# Mutating a nanobody against a stress responsive alpha/beta barrel protein

The target, from Actinomycetota: MSITHIAMFRFRDGVTDDQIAKFEAELATMPERTGCLQAYRYGRDLGARDGNFDFGVVAELGSADEIDGYLDHPAHLELVRDHVLHIVAERKAVQFSTDALERHLRTGKTMEGRRA

The starting nanobody, numbered sequentially: QVQLQESGGGLEQPGGSLRLSCATSGVTLSKYFIGWYRQAPGKQRELVATFLGDVPPHYADFVEGRFTISRDNAKNTVYLQMNGLRPEDTAVYYCHAFNFDGPSGDELDYWGQGTQVTVSS

In silico complex, binder last:
Amino acid sequence: MSITHIAMFRFRDGVTDDQIAKFEAELATMPERTGCLQAYRYGRDLGARDGNFDFGVVAELGSADEIDGYLDHPAHLELVRDHVLHIVAERKAVQFSTDALERHLRTGKTMEGRRA
Amino acid sequence: QVQLQESGGGLEQPGGSLRLSCATSGVTLSKYFIGWYRQAPGKQRELVATFLGDVPPHYADFVEGRFTISRDNAKNTVYLQMNGLRPEDTAVYYCHAFNFDGPSGDELDYWGQGTQVTVSS
């Protein structure tokens, strides 16, 4: 049973684009270093709506039993130590079963099936 | 409720040693980054050292190998061993806990009241 993990961050006052870019560079290393991610994406909020958090991370794990192994993985803890601790003021997270309500949208039309 | 209580500060001579202690409650040492910050008069609070679990500790560059952070899980206590003290180490030292993966809505940062370290010039 695959699991979707979502984390959202609000950055501290004064966090710079360079700090965020370095955070993103370290995030990009997590799939290889942790070895447990089936899907992974992250990025800055677009700024389209007031009140949104500043940044999001979405990760897919193979089972609920892998949640602790991912979050407590030494590579992930180093990411927290080196970046999150310094730049994040607020974090919210949720984990849910990916398979329970999974639906395939058919893409047989002329619309491009882009994954964002 | 998270509580952090520092002790062990005091007056020391240059080159001397002090050991700071942070008694913790409401904190699981394997789940929180625990560490030390310091603040000298007129300066911003700055990280000294922090660690979590088996992840190697992080030390600020100014530590230069003189300080060592450690823990005693049975006593829920974190230590900062300070050797080779210098006048520029004079500051209030704060215990800090960072709850990266806590319940939704909880504070990420928790602070103790601080303990004064003074190194005579």

All structures and effects described here were computed, and none was checked by experiment.

## Round 1: Val55 to Leu, Phe98 to Trp, Ser104 to Ile, Leu108 to Trp

The starting nanobody was the first template. Its Val55 touched target Leu77, Phe98 lay against Val80, Val84 and Leu85, Ser104 hydrogen-bonded to Lys92, and Leu108 covered Val88, Ala89 and Glu90. The modelled interaction got much weaker, with no reliable pose. Two bulky tryptophans may have crowded the interface.

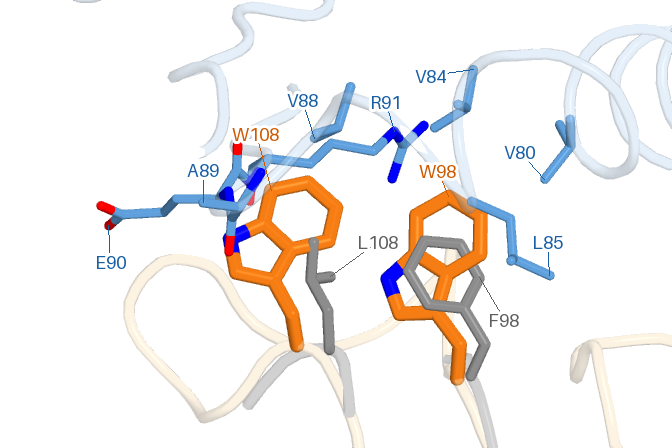
Leu108 to Trp and Phe98 to Trp overlaid on the template's pose, with old side chains gray, new ones orange and target residues, including Val84 and Val88, blue. Only one of the repeated predictions is pictured each time, with dashes for its possible hydrogen bonds; some don't hold up in repeat predictions, and the text doesn't count them.

## Round 2: Phe33 to Glu

Phe33, in CDR1, rested on the target's helical Leu77, Val80, Arg81 and Leu85. Replacing it brought a large predicted loss and an uncertain pose. A carboxylate probably suited this greasy patch poorly, despite the nearby arginine.

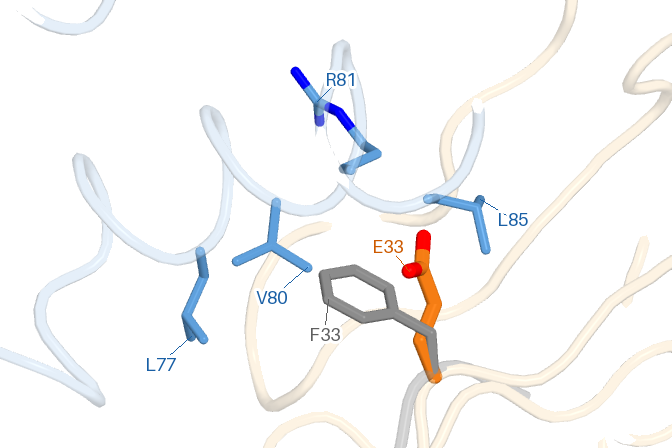
Phe33 to Glu beside target Leu77, Val80, Arg81 and Leu85.

## Round 3: Asn99 to Thr, Asp101 to Ser, Gly105 to Asp

In CDR3, Asn99 had no steady partner, Asp101 formed a salt bridge with target Arg91, and Gly105 grazed Lys92. The variant came out behind in the prediction. None of the new residues held a contact, and Phe100 lost its backbone hydrogen bond to Arg91, suggesting a loosened loop.

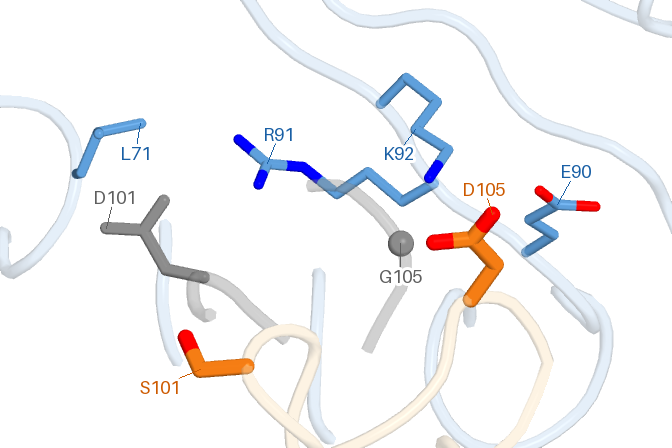
Gly105 to Asp and Asp101 to Ser near target Arg91 and Lys92.

## Round 4: Phe98 to Gly, Asp101 to Ser, Ser104 to Asn, Gly105 to Asp

Phe98 covered the target helix, Asp101 paired with Arg91, and Ser104 and Gly105 met Lys92. The predicted loss was large, and docking became unreliable. Removing both a ring and a salt bridge plausibly left too little anchorage.

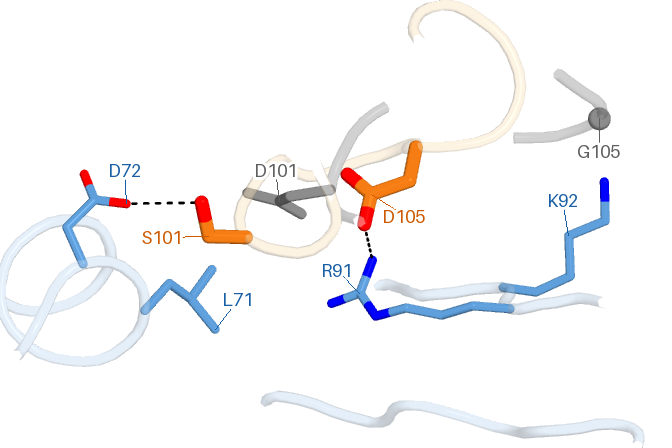
Asp101 to Ser and Gly105 to Asp near target Arg91 and Lys92.

## Round 5: Thr50 to Val, Asp101 to Val, Asp109 to Phe

Thr50 brushed target Arg81 and Leu85, while Asp101 and Asp109 paired with Arg91 and Arg12, respectively. The modelled interaction weakened sharply, leaving no trustworthy pose. Hydrophobic replacements could supply neither salt bridge, a likely cause.

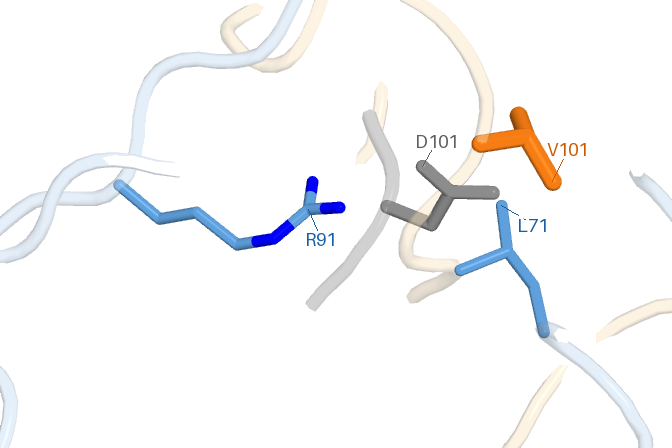
Asp101 to Val beside target Leu71 and Arg91.

## Round 6: Phe100 to Leu, Ser104 to Asp, Gly105 to Pro

Phe100 touched target Phe9, His76, Val80, Val84 and Arg91, while Ser104 and Gly105 met Lys92. The prediction was essentially unchanged. Leu100 no longer reached Phe9 or His76 and Asp104 had no partner, but a backbone hydrogen bond between Pro105 and Arg91 perhaps compensated.

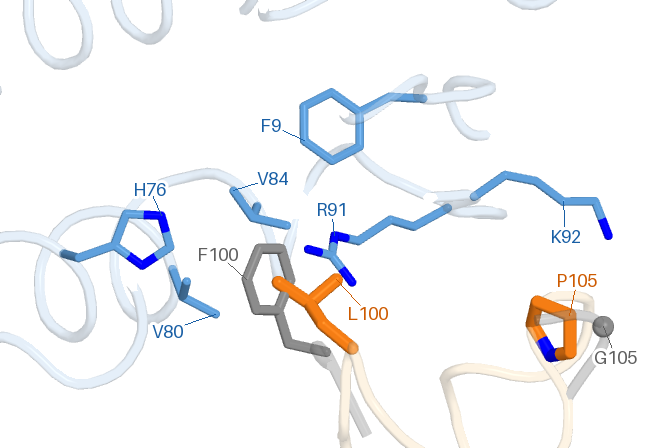
Phe100 to Leu and Gly105 to Pro near target Val80, Val84 and Arg91.

## Round 7: Phe33 to Tyr, Asp101 to Glu, Gly105 to Leu, Leu108 to Ser

Phe33 sat on the target helix, Asp101 paired with Arg91, Gly105 skimmed Lys92, and Leu108 covered Val88 through Glu90. This combination came out far behind in the prediction, without a dependable pose. Small, polar Ser108 may have sacrificed useful packing, though it was not tested alone.

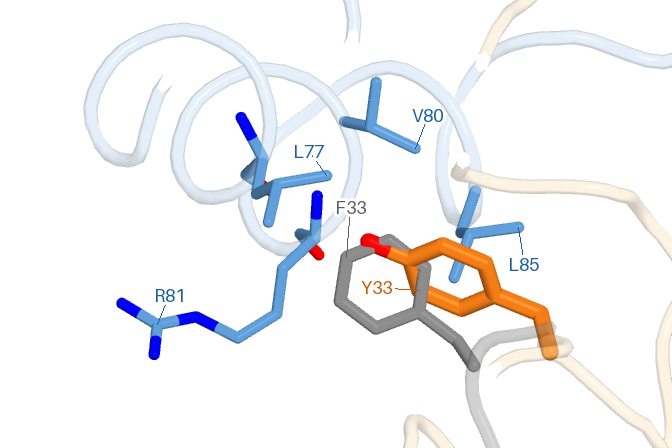
Phe33 to Tyr beside target Leu77, Val80, Arg81 and Leu85.

## Round 8: Pro56 to Phe, Phe100 to Arg, Asp109 to Trp

Pro56's backbone hydrogen-bonded to target Arg81, Phe100 lay between the helix and Arg91, and Asp109 paired with Arg12. A large predicted loss followed, and the pose was unresolved. Arg100 would have put positive charge beside Arg91, while Trp109 could form no salt bridge.

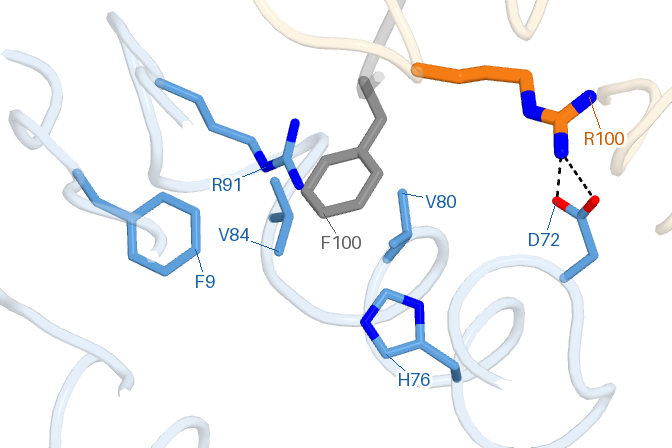
Phe100 to Arg near target His76, Val80 and Arg91.

## Round 9: Phe33 to Asn, Pro56 to Lys, Phe98 to His, Leu108 to Gly

Phe33, Phe98 and Leu108 covered the target from Leu77 to Glu90, and Pro56 bonded to Arg81. The modelled interaction became far weaker, with no convincing placement. Too much hydrophobic surface had probably gone.

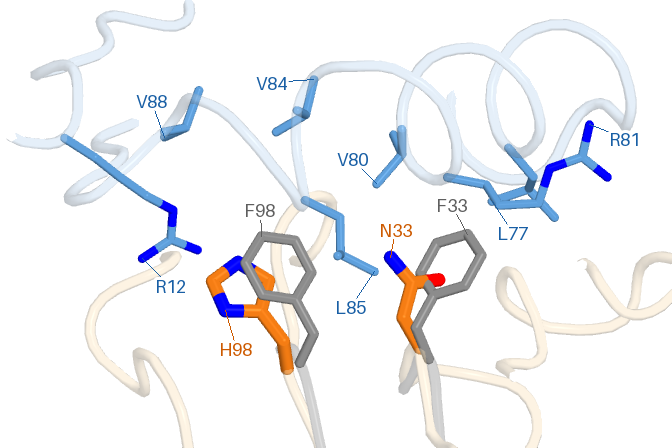
Phe98 to His and Phe33 to Asn overlaid on the template's pose, near target Val80 and Leu85.

## Round 10: Leu108 to Ile

Leu108 lay along target Val88, Ala89 and Glu90, at the start of a strand. The mutation gave a predicted gain and entered the template. Ile108 touched the same residues, so the contacts did not explain it; the branched shape may have fitted better.

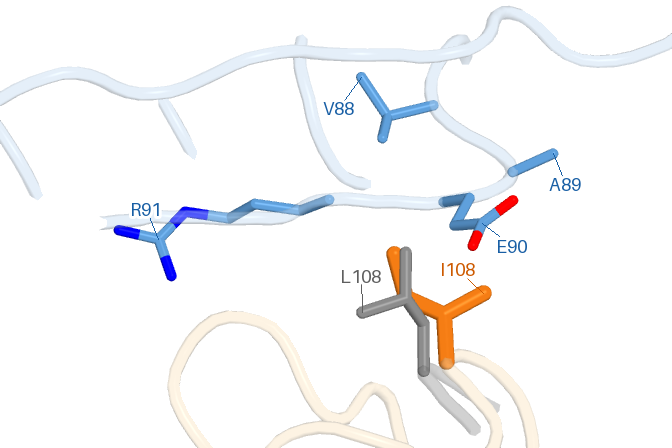
Leu108 to Ile beside target Val88, Ala89 and Glu90.

## Round 11: Leu52 to Val, His58 to Glu, Asp101 to Arg

In CDR2, Leu52 touched target Leu77 and His58 touched Arg81; in CDR3, Asp101 paired with Arg91. The modelled interaction got stronger, and all three mutations were kept. Val52 retained Leu77, and Glu58 hydrogen-bonded to His86, though near like-charged Asp82. Arg101 paired with target Asp68 and Asp72, and Asn99 now bonded to Arg91. These links may have outweighed packing lost by Phe33 and Phe100.

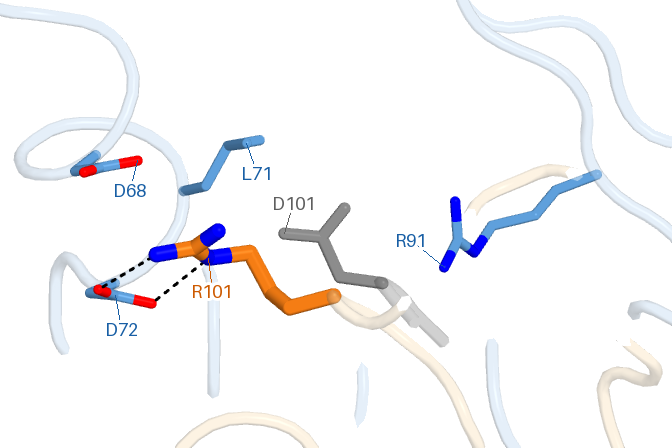
Asp101 to Arg near target Asp68, Asp72 and Arg91.

## Round 12: Phe33 to Tyr, Arg101 to Asp, Gly105 to Pro

Phe33 now touched only target Val80 and Arg81, Arg101 held Asp68 and Asp72, and Gly105 grazed Lys92. The variant came out ahead in the prediction and became the template. Tyr33 reached Leu77, Asp101 rejoined Arg91, and Pro105 leaned on Glu90. Asn99 lost its bonds, but Phe100 recovered His76 and Val84. Better packing and a stiffer loop may both have helped.

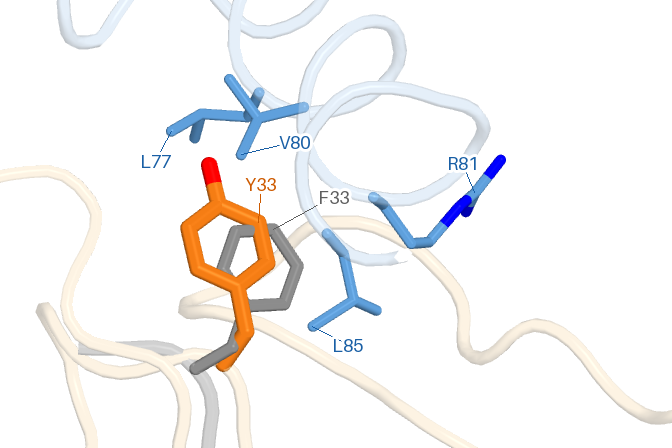
Phe33 to Tyr beside target Leu77, Val80 and Arg81.

## Round 13: Thr50 to Val, Val55 to Ile, Phe100 to Tyr

Thr50 touched target Leu85, Val55 touched Leu77 and Glu78, and Phe100 met His76, Val80, Val84 and Arg91. The result was a predicted loss. Ile55 added Pro74 and Arg81, and Tyr100 another hydrogen bond to Arg91, but Tyr33 and Phe98 each lost some helix packing, which possibly cost more.

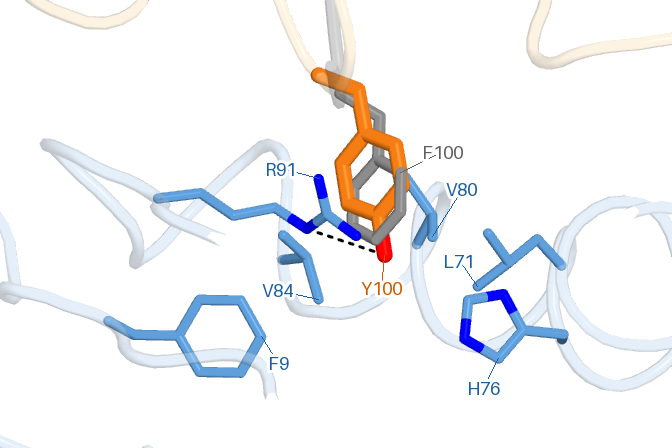
Phe100 to Tyr near target His76, Val80 and Arg91.

## Round 14: Val55 to Ile

Val55 rested on target Leu77 and Glu78. Changed alone, it left the modelled interaction about level, and the template stayed. Ile55 again reached Pro74 and Arg81, apparently to little benefit.

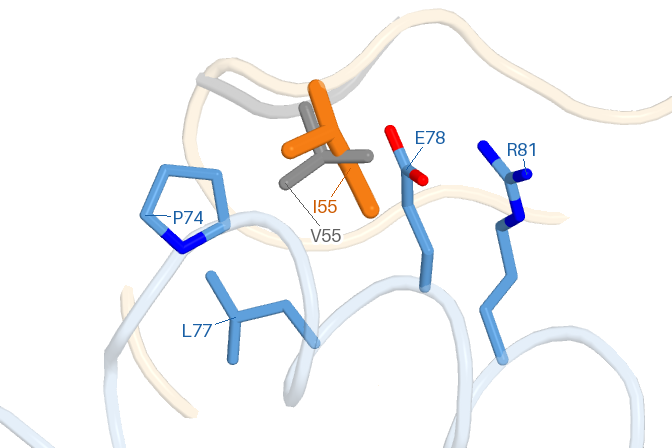
Val55 to Ile beside target Pro74, Leu77, Glu78 and Arg81.

## Round 15: Thr50 to Ala, Gly102 to Tyr, Ile108 to Val

Thr50 met target Leu85, Gly102 skimmed Arg91, and Ile108 lay on Ala89 and Glu90. In the prediction this variant fell far behind and found no settled pose. A ring at 102 may have distorted the loop, or the two smaller residues loosened the packing.

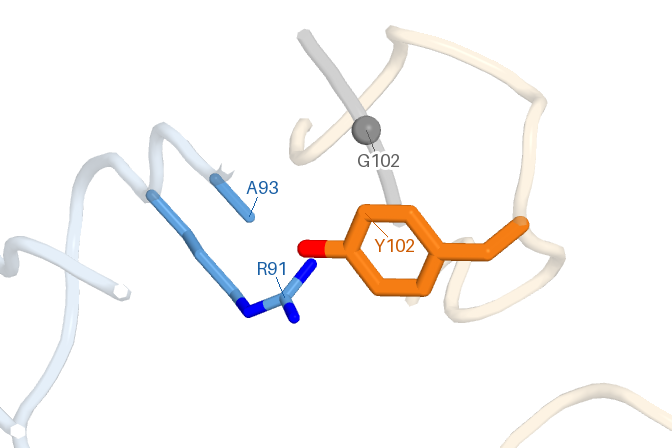
Gly102 to Tyr overlaid on the template's pose, near target Arg91 and Ala93.

## Round 16: Phe100 to Tyr

Phe100 contacted target His76, Val80, Val84 and Arg91. With only a hydroxyl added, the modelled interaction got weaker. Tyr100 kept those contacts and added a hydrogen bond to Arg91, so the contacts left the loss unexplained.

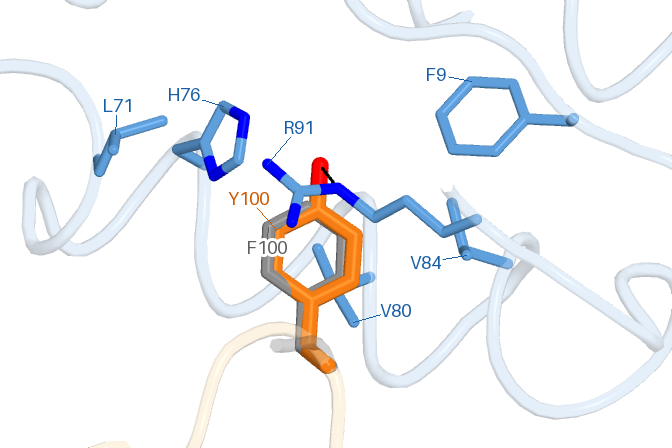
Phe100 to Tyr near target Val80, Val84 and Arg91.

## Round 17: Val55 to Ile, Glu58 to His, Phe100 to Tyr, Gly102 to Ala

Val55 touched target Leu77 and Glu78, Glu58 lay on Arg81 near Asp82, and Phe100 and Gly102 met Arg91. Together the mutations produced a predicted gain and were carried forward. His58 kept Arg81 without the charge clash, and binder Tyr33 and His96 picked up Leu85. Since neither Ile55 nor Tyr100 had helped alone, the gain probably involved His58, Ala102 or the combination.

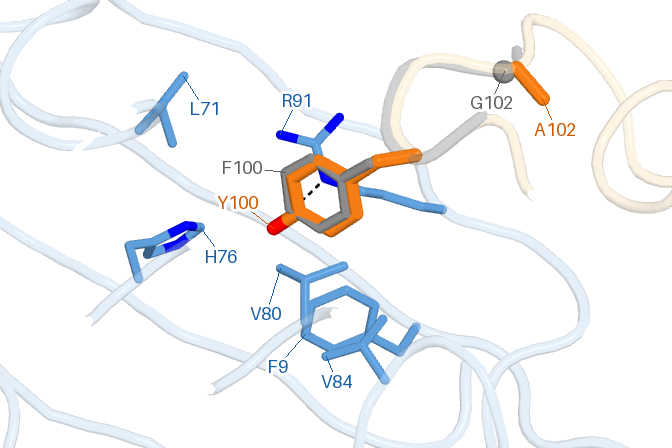
Phe100 to Tyr and Gly102 to Ala near target His76 and Arg91.

## Round 18: Tyr33 to Leu, Thr50 to Leu, Val52 to Ala, Phe98 to Met

All four sat on the target helix: Tyr33 from Leu77 to Leu85, Thr50 on Arg81, Val52 on Leu77, and Phe98 on Val84 and Leu85. The predicted loss was large. Leu33 and Ala52 both let go of Leu77 and His96 lost Leu85, although Met98 kept its partners. Hydrophobicity alone seemed insufficient without the right shape.

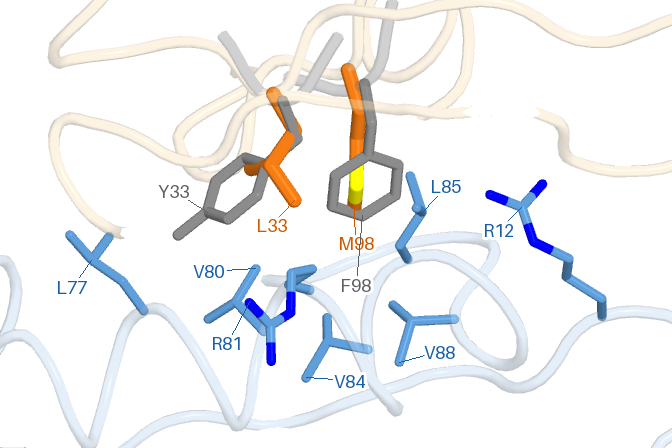
Tyr33 to Leu and Phe98 to Met near target Leu77, Val84 and Leu85.

## Round 19: Tyr100 to Glu

Tyr100 lay against target His76, Val80 and Val84 and hydrogen-bonded to Arg91. The glutamate variant came out behind in the prediction. It formed a salt bridge with Arg91 but lost His76, Val84 and the backbone hydrogen bond, apparently a poor trade.

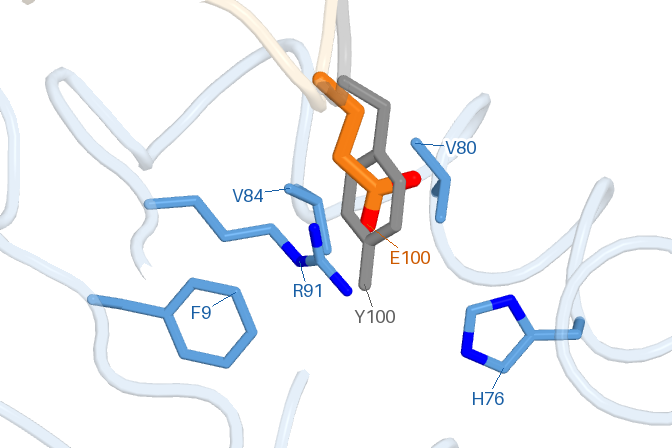
Tyr100 to Glu near target His76, Val84 and Arg91.

## What the predictions favored

The best design came from round 17, with a confident pose and a modelled interaction far stronger than at the start: QVQLQESGGGLEQPGGSLRLSCATSGVTLSKYYIGWYRQAPGKQRELVATFVGDIPPHYADFVEGRFTISRDNAKNTVYLQMNGLRPEDTAVYYCHAFNYDAPSPDEIDYWGQGTQVTVSS

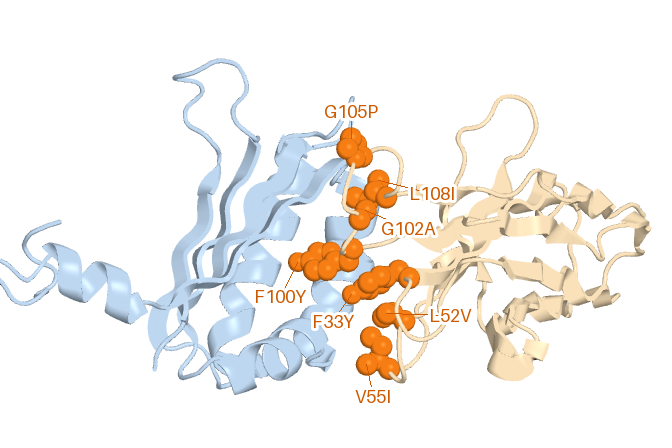
The final complex, with the target pale blue, the binder pale orange and side chains that differ from the start as orange spheres.

The predictions favored binder rings at 33 and 98 over the target's Leu77, Val80, Val84 and Leu85, supported by aliphatic residues at 52 and 55. Position 100 suited a hydrophobic or aromatic residue with its backbone bonded to Arg91; tyrosine came out ahead only alongside other mutations. Along the target strand, isoleucine was preferred at 108, and the best design had proline at 105. Asp101 and Asp109 paired with target Arg91 and Arg12, although arginine at 101 could find acidic partners instead.

The models argued against charge at 33 or 100 and, less certainly because the mutations came in groups, against losing the aspartates' salt bridges, shrinking 108 or crowding CDR3 with extra bulk. Added contacts alone did not guarantee a predicted gain.